The target is a type II secretion system protein GspE N-terminal domain-containing protein from a Candidatus Melainabacteria bacterium.

Target sequence: MTEIDDNDTSDSVRLAELLTEAGYISQKDIDEAMQIGKETGMRVGRVLIVSGWLSENQLVAAVKAQTLVNNGKISRGAAVRALKIADEKELSFDSALQKMTATRLQALVKVDTRS

Starting nanobody, numbered sequentially along the chain: QVQLVESGGGSVQAGGSLRLSCAASGRTFNILVMAWFRQAPGKERENVAVINWSDGPAYYAESVKGRFTISRDNAKNTVYLQMNSLKPEDTAVYYCAALTRINDDTIDRSDFNYWGQGTQVTVSS

Predicted complex (target, then binder):
Amino acid sequence: MTEIDDNDTSDSVRLAELLTEAGYISQKDIDEAMQIGKETGMRVGRVLIVSGWLSENQLVAAVKAQTLVNNGKISRGAAVRALKIADEKELSFDSALQKMTATRLQALVKVDTRS
Amino acid sequence: QVQLVESGGGSVQAGGSLRLSCAASGRTFNILVMAWFRQAPGKERENVAVINWSDGPAYYAESVKGRFTISRDNAKNTVYLQMNSLKPEDTAVYYCAALTRINDDTIDRSDFNYWGQGTQVTVSS
């Protein structure tokens, strides 16, 4: 029994990878959700929601992060860090990313000295 | 991929104003952050203002805060630097820069991967 991935290249990240790296859900629960999806025809993300393993906000955040990584807009590590902030602070992914970048941009202008 | 062209530089007396423009072309949808840097003779290039491309607030170096304003017109793919109450120490070549990717680390000058050729601003006393 071999599942063929549609497009699993070095230029992309799978949703499951972001979810596990951000600590939203375990790999074992992801594997179980994938099996349920096969049996029911449901998308894995929907299975995770109805099972109670993810909130809607967590799923939306992870999908947004995946899109930005796959479009080359953020690194995988930056996406994972923003996902952790979003979960910890109960923010949308966009708000978490803005909070993370705001701190970095403030630091950028503060490093410049008058000398 | 992304090309940046500055304009609006020139000579002005202290207390005067200038408005710099930075027109972006090419794959401008990739731009996440726009910034103005300046380099005075014999000094390192420094960030003076930075703004997120889509939304978010602008940030300013302390030396220009209250005097300079960065703004954007996304319909024209252009970022502006309004410089008021200019001082002789503002004399520098001003560069527009764009950042198209957010990485794991802090954001510093090396993360800006597209630069204009610069426009000279000279403030005489």

All structures and changes in binding below are computed predictions, not measurements.

## Step 1

The binder receives Asp55→Leu + Thr100→Gln. Asp55 in CDR2 grazes target Gln98, and Thr100 in CDR3 grazes target Gly72 and Lys73.

Predicted affinity decreases, so the starting sequence remains the working design. Leu55 finds no steady partner and Gln100 stays peripheral. Binder Arg101 gains contact with target Ile74, but binder Phe29 loses its backbone hydrogen bond to Lys73, a possible cost.

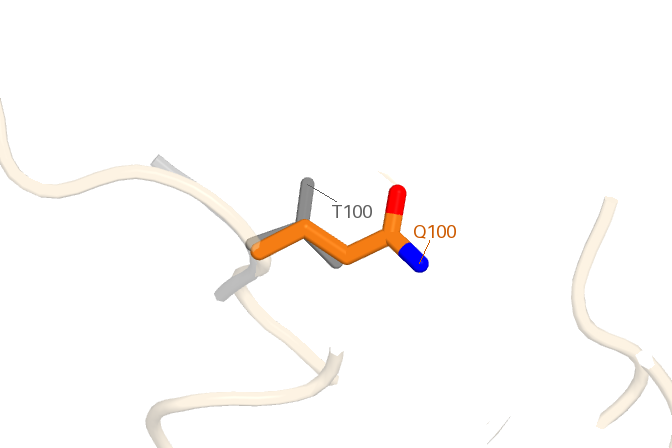
Thr100→Gln, with the old side chain gray and the new one orange; target residues, blue in these close-ups, are too distant to appear here. Only one of the repeated predictions is pictured each time, with dashes for its possible hydrogen bonds; some don't hold up in repeat predictions, and the text doesn't count them.

## Step 2

Asn52→Ser + Ile102→Tyr + Phe112→Met. Asn52 in CDR2 brushes target Thr101 and Leu105. In CDR3, Ile102 lies against target Ile74 and Thr101 and hydrogen-bonds, backbone to backbone, with Lys73 and Ser75. Phe112 rests on target Leu108.

The predicted loss is large, and the edits are dropped. No reliable complex emerges. Tyrosine may be too bulky at 102, though the other edits could also be responsible.

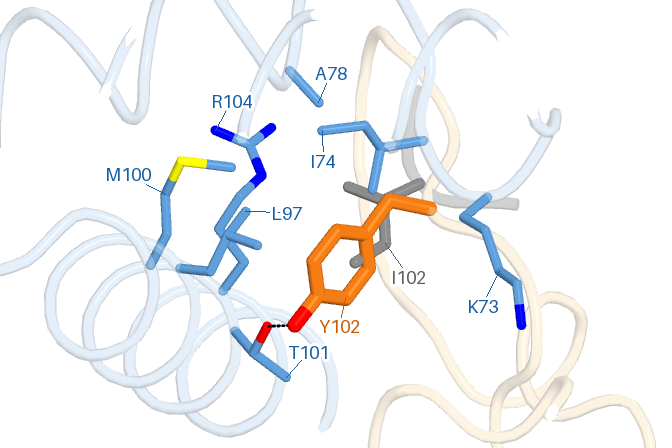
Ile102→Tyr among target Ile74, Ala78, Leu97 and Thr101.

## Step 3

Val33→Ile + Asp104→Tyr. Val33 in CDR1 contacts target Leu105. Asp104 in CDR3 touches target Gly77 and hydrogen-bonds with Ser75, Ala78 and Arg104.

The variant underperforms in silico and is discarded. Ile33 keeps Leu105. Tyr104 reaches target Ala78, Leu97, Met100 and Thr101 but gives up the bonds to Ser75 and Ala78, and binder Asn103 loses its bond to Arg104. The new hydrophobic contact probably cannot repay the lost hydrogen bonds.

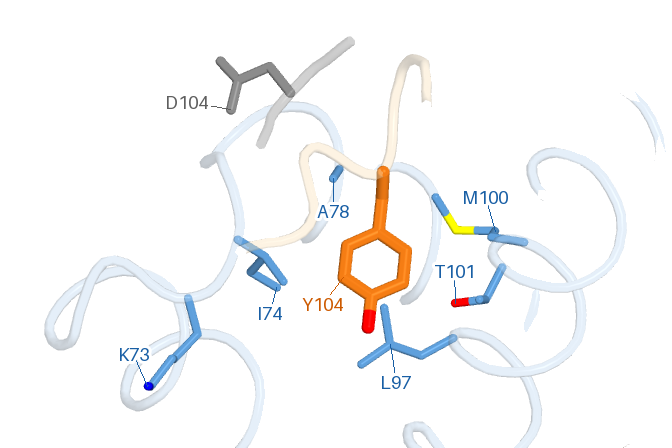
Asp104→Tyr near target Ala78, Leu97, Met100 and Thr101, with the old binder laid onto the new pose.

## Step 4

Asp105→Thr alters a CDR3 residue whose backbone hydrogen-bonds to target Arg104.

Predicted binding is essentially unchanged, and Asp105 stays. Threonine keeps the bond, while binder Asp104 gains contact with target Ala78. The negative charge at 105 appears dispensable.

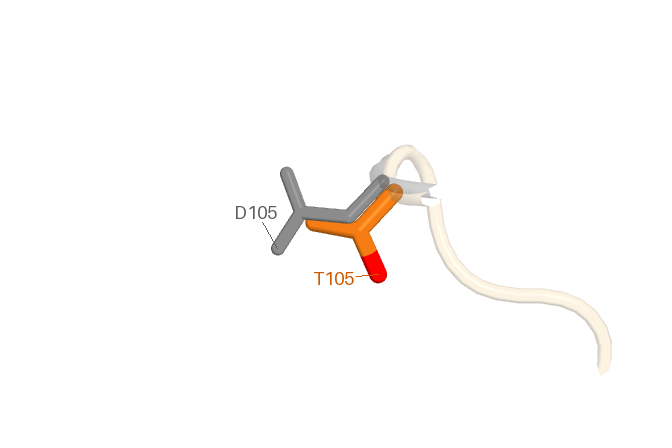
Asp105→Thr, with no target residue near enough to be drawn.

## Step 5

Asn30→Gly + Ile107→Leu. Asn30 in CDR1 skims target Lys73, and Ile107 in CDR3 sits against target Arg104 and Leu105.

This pair is predicted to bind worse and is not kept. Both positions retain their partners, so the contacts do not explain the loss.

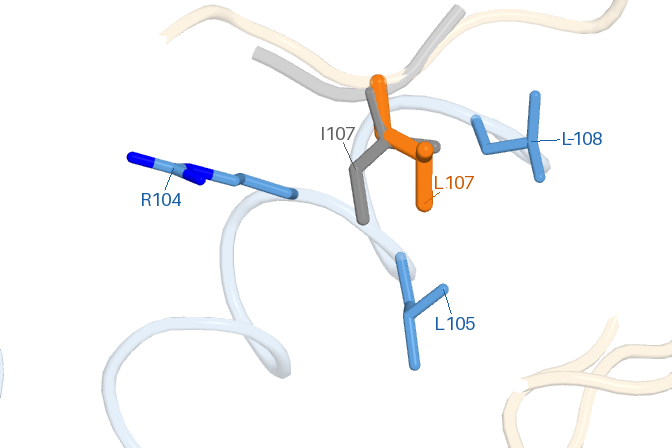
Ile107→Leu beside target Arg104, Leu105 and Leu108.

## Step 6

Val33→Leu + Val50→Tyr + Asp108→Val. Val33 and CDR2's Val50 both meet target Leu105, while Asp108 in CDR3 only brushes target Leu108.

Predicted affinity decreases sharply, with no dependable pose, and the working design stands. Enlarging both valines may crowd Leu105.

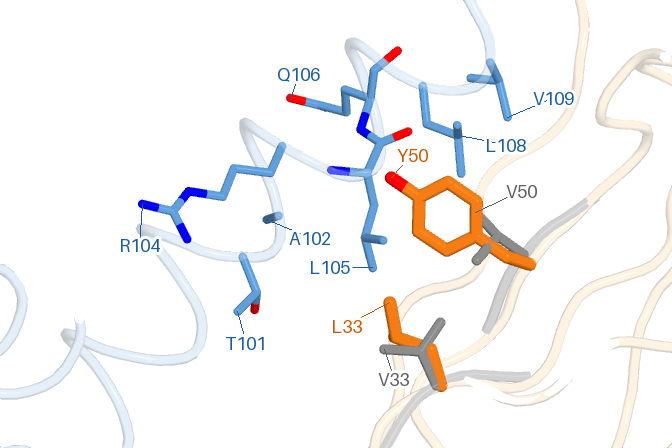
Val50→Tyr + Val33→Leu laid onto the earlier pose, near target Leu105, Leu108 and Val109.

## Step 7

Val33→Ile + Asp55→Asn. Val33 leans on target Leu105, and Asp55 has only glancing contact with target Gln98.

The variant outperforms in silico and becomes the working design. Both residues keep their partners. Isoleucine may fill the space beside Leu105 better while preserving valine's branching, or removing the charge at 55 may help. If Ile33 is useful, the loss in step 3 points to Tyr104.

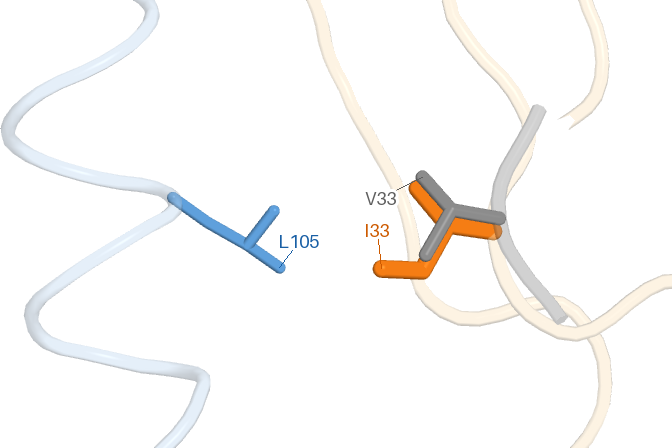
Val33→Ile against target Leu105.

## Step 8

Ile33→Leu + Ile107→Met. Both isoleucines contact target Leu105, and Ile107 also meets Arg104.

A large predicted loss follows, so both are retained. Leu33 still reaches Leu105, but Met107 does not, and binder Val50 and framework Asn47 lose target Leu108. This hydrophobic patch seems sensitive to side-chain shape, perhaps favoring branching close to the backbone.

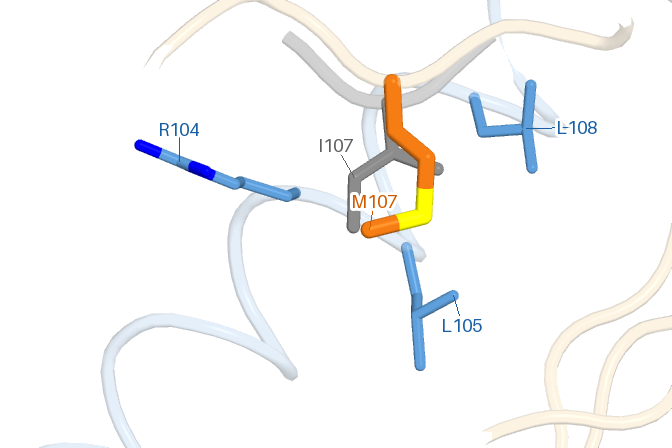
Ile107→Met near target Arg104, Leu105 and Leu108.

## Step 9

Gly56→Ala + Tyr59→Glu + Ile102→Glu. In CDR2, Gly56 grazes target Gln98 and Tyr59 covers target Ala102, Leu105, Gln106 and Val109. Ile102 sits against target Ile74 and Thr101.

Predicted binding is greatly reduced, and the edits are dropped. The complex cannot be placed with confidence. Burying carboxylates against two largely nonpolar surfaces is a likely cause.

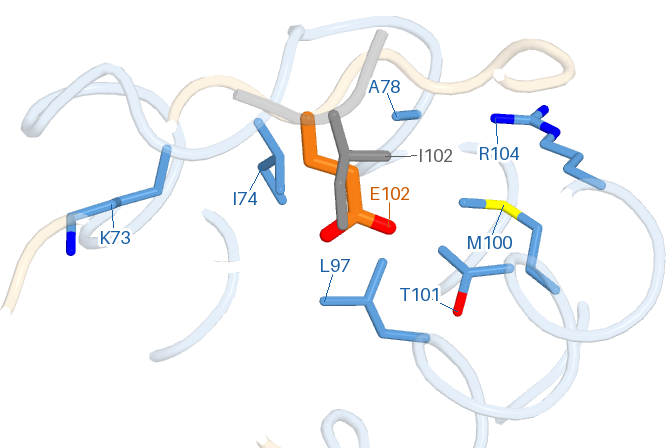
Ile102→Glu laid onto the earlier pose, among target Ile74, Leu97 and Thr101.

## Step 10

Asp105→Leu revisits the residue bonded through its backbone to target Arg104.

Predicted affinity decreases, and aspartate stays. The bond survives, but binder Ile102 loses contact with target Thr101. Since threonine was tolerated, leucine's bulk or hydrophobicity is a likelier problem than the missing charge.

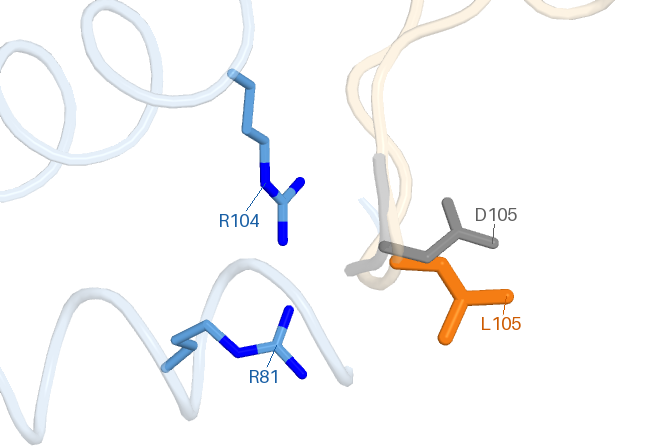
Asp105→Leu near target Arg81 and Arg104.

## Step 11

Asn30→Lys + Arg101→Phe + Asp108→Pro. Asn30 and Asp108 lightly touch target Lys73 and Leu108, respectively. Arg101 in CDR3 hydrogen-bonds to the backbone of target Gly72 and contacts Ser75.

The combination is predicted to bind worse and is set aside. Phe101 spreads along target Gly72 through Ser75 without that bond, Lys30 stays marginal, and Pro108 has no steady partner. Placing lysine near Lys73 or stiffening CDR3 with proline may outweigh the broader contact.

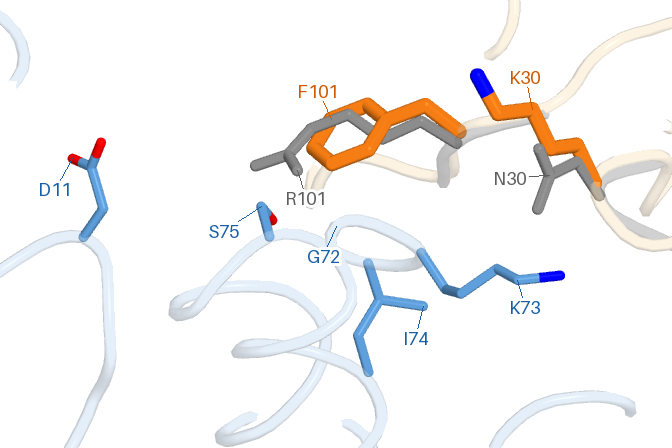
Arg101→Phe + Asn30→Lys near target Gly72, Lys73, Ile74 and Ser75.

## Step 12

Val50→Thr + Tyr59→Phe + Ile102→Leu. Val50 meets target Leu105 and Leu108, Tyr59 spans Ala102, Leu105, Gln106 and Val109, and Ile102 contacts Ile74 and Thr101.

The result is a predicted loss, and none is carried forward. Leu102 keeps its backbone bonds and adds target Leu97. However, Thr50 loses Leu108 and Phe59 loses Gln106 and Val109, so thinner coverage of that helix is the likely cost.

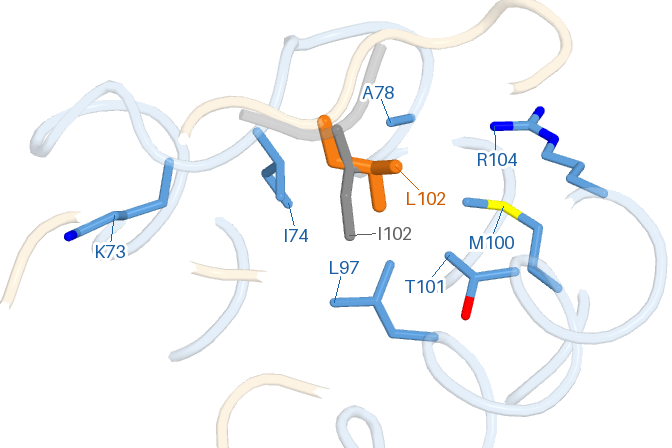
Ile102→Leu among target Ile74, Leu97 and Thr101.

## Step 13

Ile102→Thr + Asn103→Arg. Ile102 fits against target Ile74 and Thr101, and its CDR3 neighbor Asn103 bonds through its backbone to target Arg104.

The pair underperforms badly in silico, yields no credible pose and is discarded. Threonine offers less nonpolar surface, and the new arginine may be repelled by Arg104.

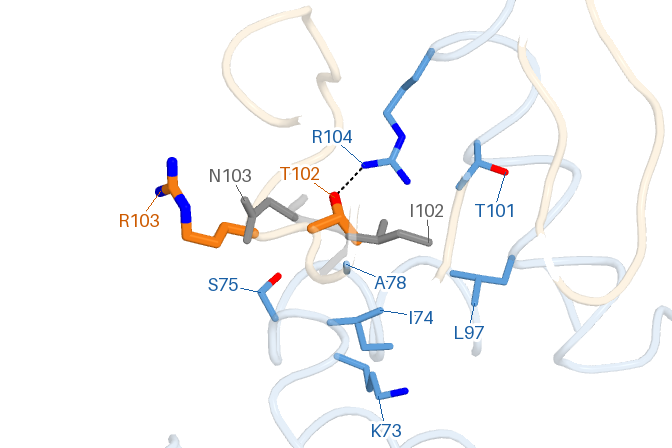
Ile102→Thr + Asn103→Arg near target Ile74, Thr101 and Arg104.

## Step 14

Asn30→Gln + Gly56→Leu + Tyr59→Thr. Asn30 and Gly56 skim target Lys73 and Gln98, respectively, while Tyr59 lies across the helix bearing target Leu105.

Predicted affinity falls steeply, and the working design stands. The pose shifts: Gln30 makes a backbone bond to Lys73, and binder Leu56 and Asn52 engage Gln98. Thr59 keeps only target Gln106, and binder Val50 loses Leu108. New contacts at the edge apparently cannot replace the aromatic ring's coverage.

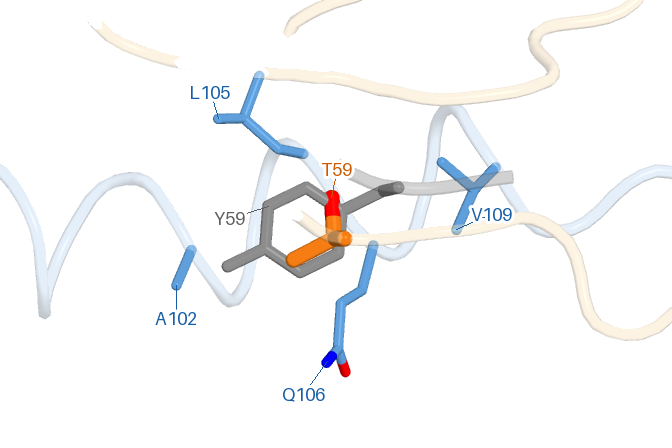
Tyr59→Thr beside target Ala102, Leu105, Gln106 and Val109.

## Step 15

Leu32→Tyr + Ile102→Asp. Leu32 in CDR1 rests against target Lys73, and Ile102 against Ile74 and Thr101.

This variant is predicted to bind far worse and is dropped. No trustworthy pose is found. As in step 9, an acid at 102 would face nonpolar surroundings, though Tyr32 may contribute.

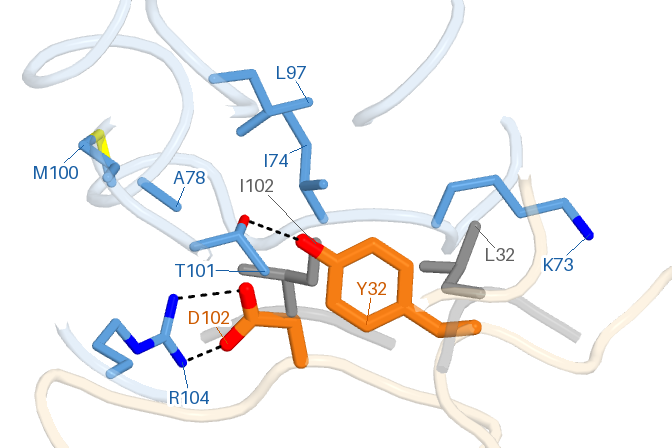
Ile102→Asp + Leu32→Tyr near target Lys73, Ile74 and Thr101.

## Step 16

Asn30→Thr + Ile102→Leu + Asn103→Gly. Asn30 brushes target Lys73. Ile102 contacts target Ile74 and Thr101 and pairs with the Lys73 and Ser75 backbone, while Asn103's backbone bonds to Arg104.

Predicted binding is improved, and all three enter the working design. Thr30 stays peripheral, the backbone bonds at 102 and 103 persist, and Leu102 keeps Ile74 but not Thr101. Binder Arg101 now touches target Gly72 without a hydrogen bond. The contacts do not explain the gain, though glycine may let the loop settle with less strain.

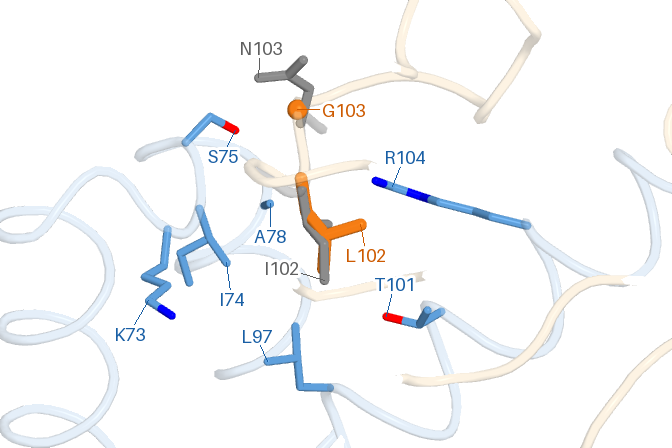
Ile102→Leu + Asn103→Gly near target Ile74, Ser75 and Arg104.

## Step 17

Asn52→Asp changes a CDR2 residue that now has no steady contact with the target.

Predicted affinity increases, and the edit joins the working design. Asp52 only grazes target Thr101 and Leu105, which hardly accounts for the gain. Its charge may complement a target face that carries Lys73 and Arg104, but no salt bridge appears.

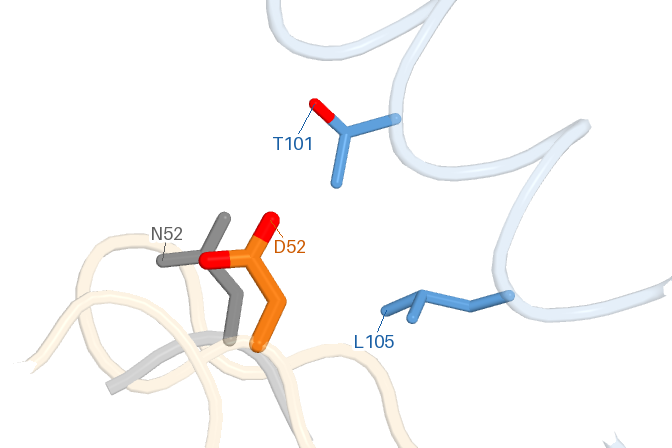
Asn52→Asp near target Thr101 and Leu105.

## Step 18

Asp104→Glu + Ile107→Leu + Phe112→Met. Asp104 hydrogen-bonds with target Ser75, Gly77 and Arg104. Ile107 lies against Arg104, and Phe112 against Leu108.

The predicted loss is large, with no reliable pose, and the edits are dropped. Glutamate may be too long for aspartate's bonding geometry, but Leu107 and Met112 each appeared in earlier losses too.

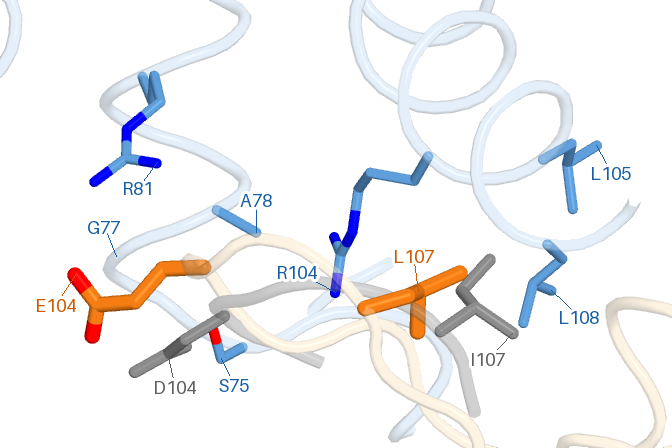
Asp104→Glu + Ile107→Leu near target Ser75, Gly77, Arg104 and Leu108.

## Final design

The best design is the one from step 17: QVQLVESGGGSVQAGGSLRLSCAASGRTFTILIMAWFRQAPGKERENVAVIDWSNGPAYYAESVKGRFTISRDNAKNTVYLQMNSLKPEDTAVYYCAALTRLGDDTIDRSDFNYWGQGTQVTVSS

It carries Asn30→Thr + Val33→Ile + Asn52→Asp + Asp55→Asn + Ile102→Leu + Asn103→Gly. It is predicted to bind far better than the start, with moderate confidence in the modelled interface. Only Asn52→Asp was tested alone.

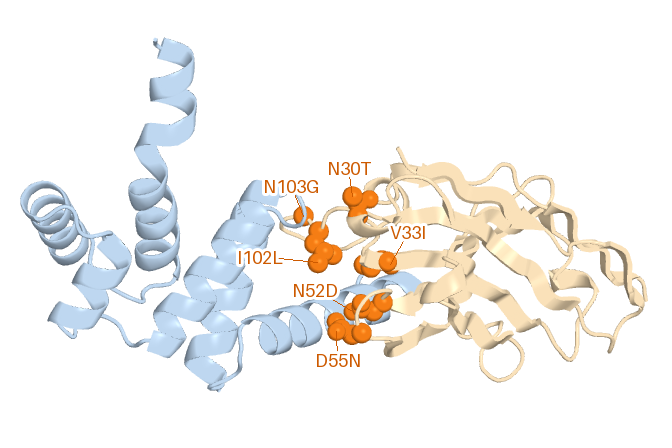
The final complex, with the target pale blue, the binder pale orange and the changed side chains as orange spheres.

## What this target wants

The predictions favor a CDR3 whose backbone at 102–105 hydrogen-bonds to target Lys73, Ser75 and Arg104, with binder Phe29, Leu32 and Arg101 also meeting Lys73. The preferred side chains are leucine or isoleucine at 102 against target Ile74, glycine or asparagine at 103, aspartate at 104 for the bonds around Ser75, and a small polar residue at 105.

On the helix bearing target Leu105, Leu108 and Val109, they favor closely fitted nonpolar contact from binder Ile33, Val50, Tyr59 and Phe112, with Ile107 against Arg104. At the rim, aspartate is favored at 52, and Thr30 and Asn55 accompany predicted gains.

The changes to avoid, mostly judged in combination, are polar or aromatic residues at 102, replacing Asp104 or Tyr59, leucine at 33 or 105, and reshaping Val50 or Ile107. Extra contacts do not bring a predicted gain when they come at the expense of the CDR3 hydrogen bonds or the coverage of that helix.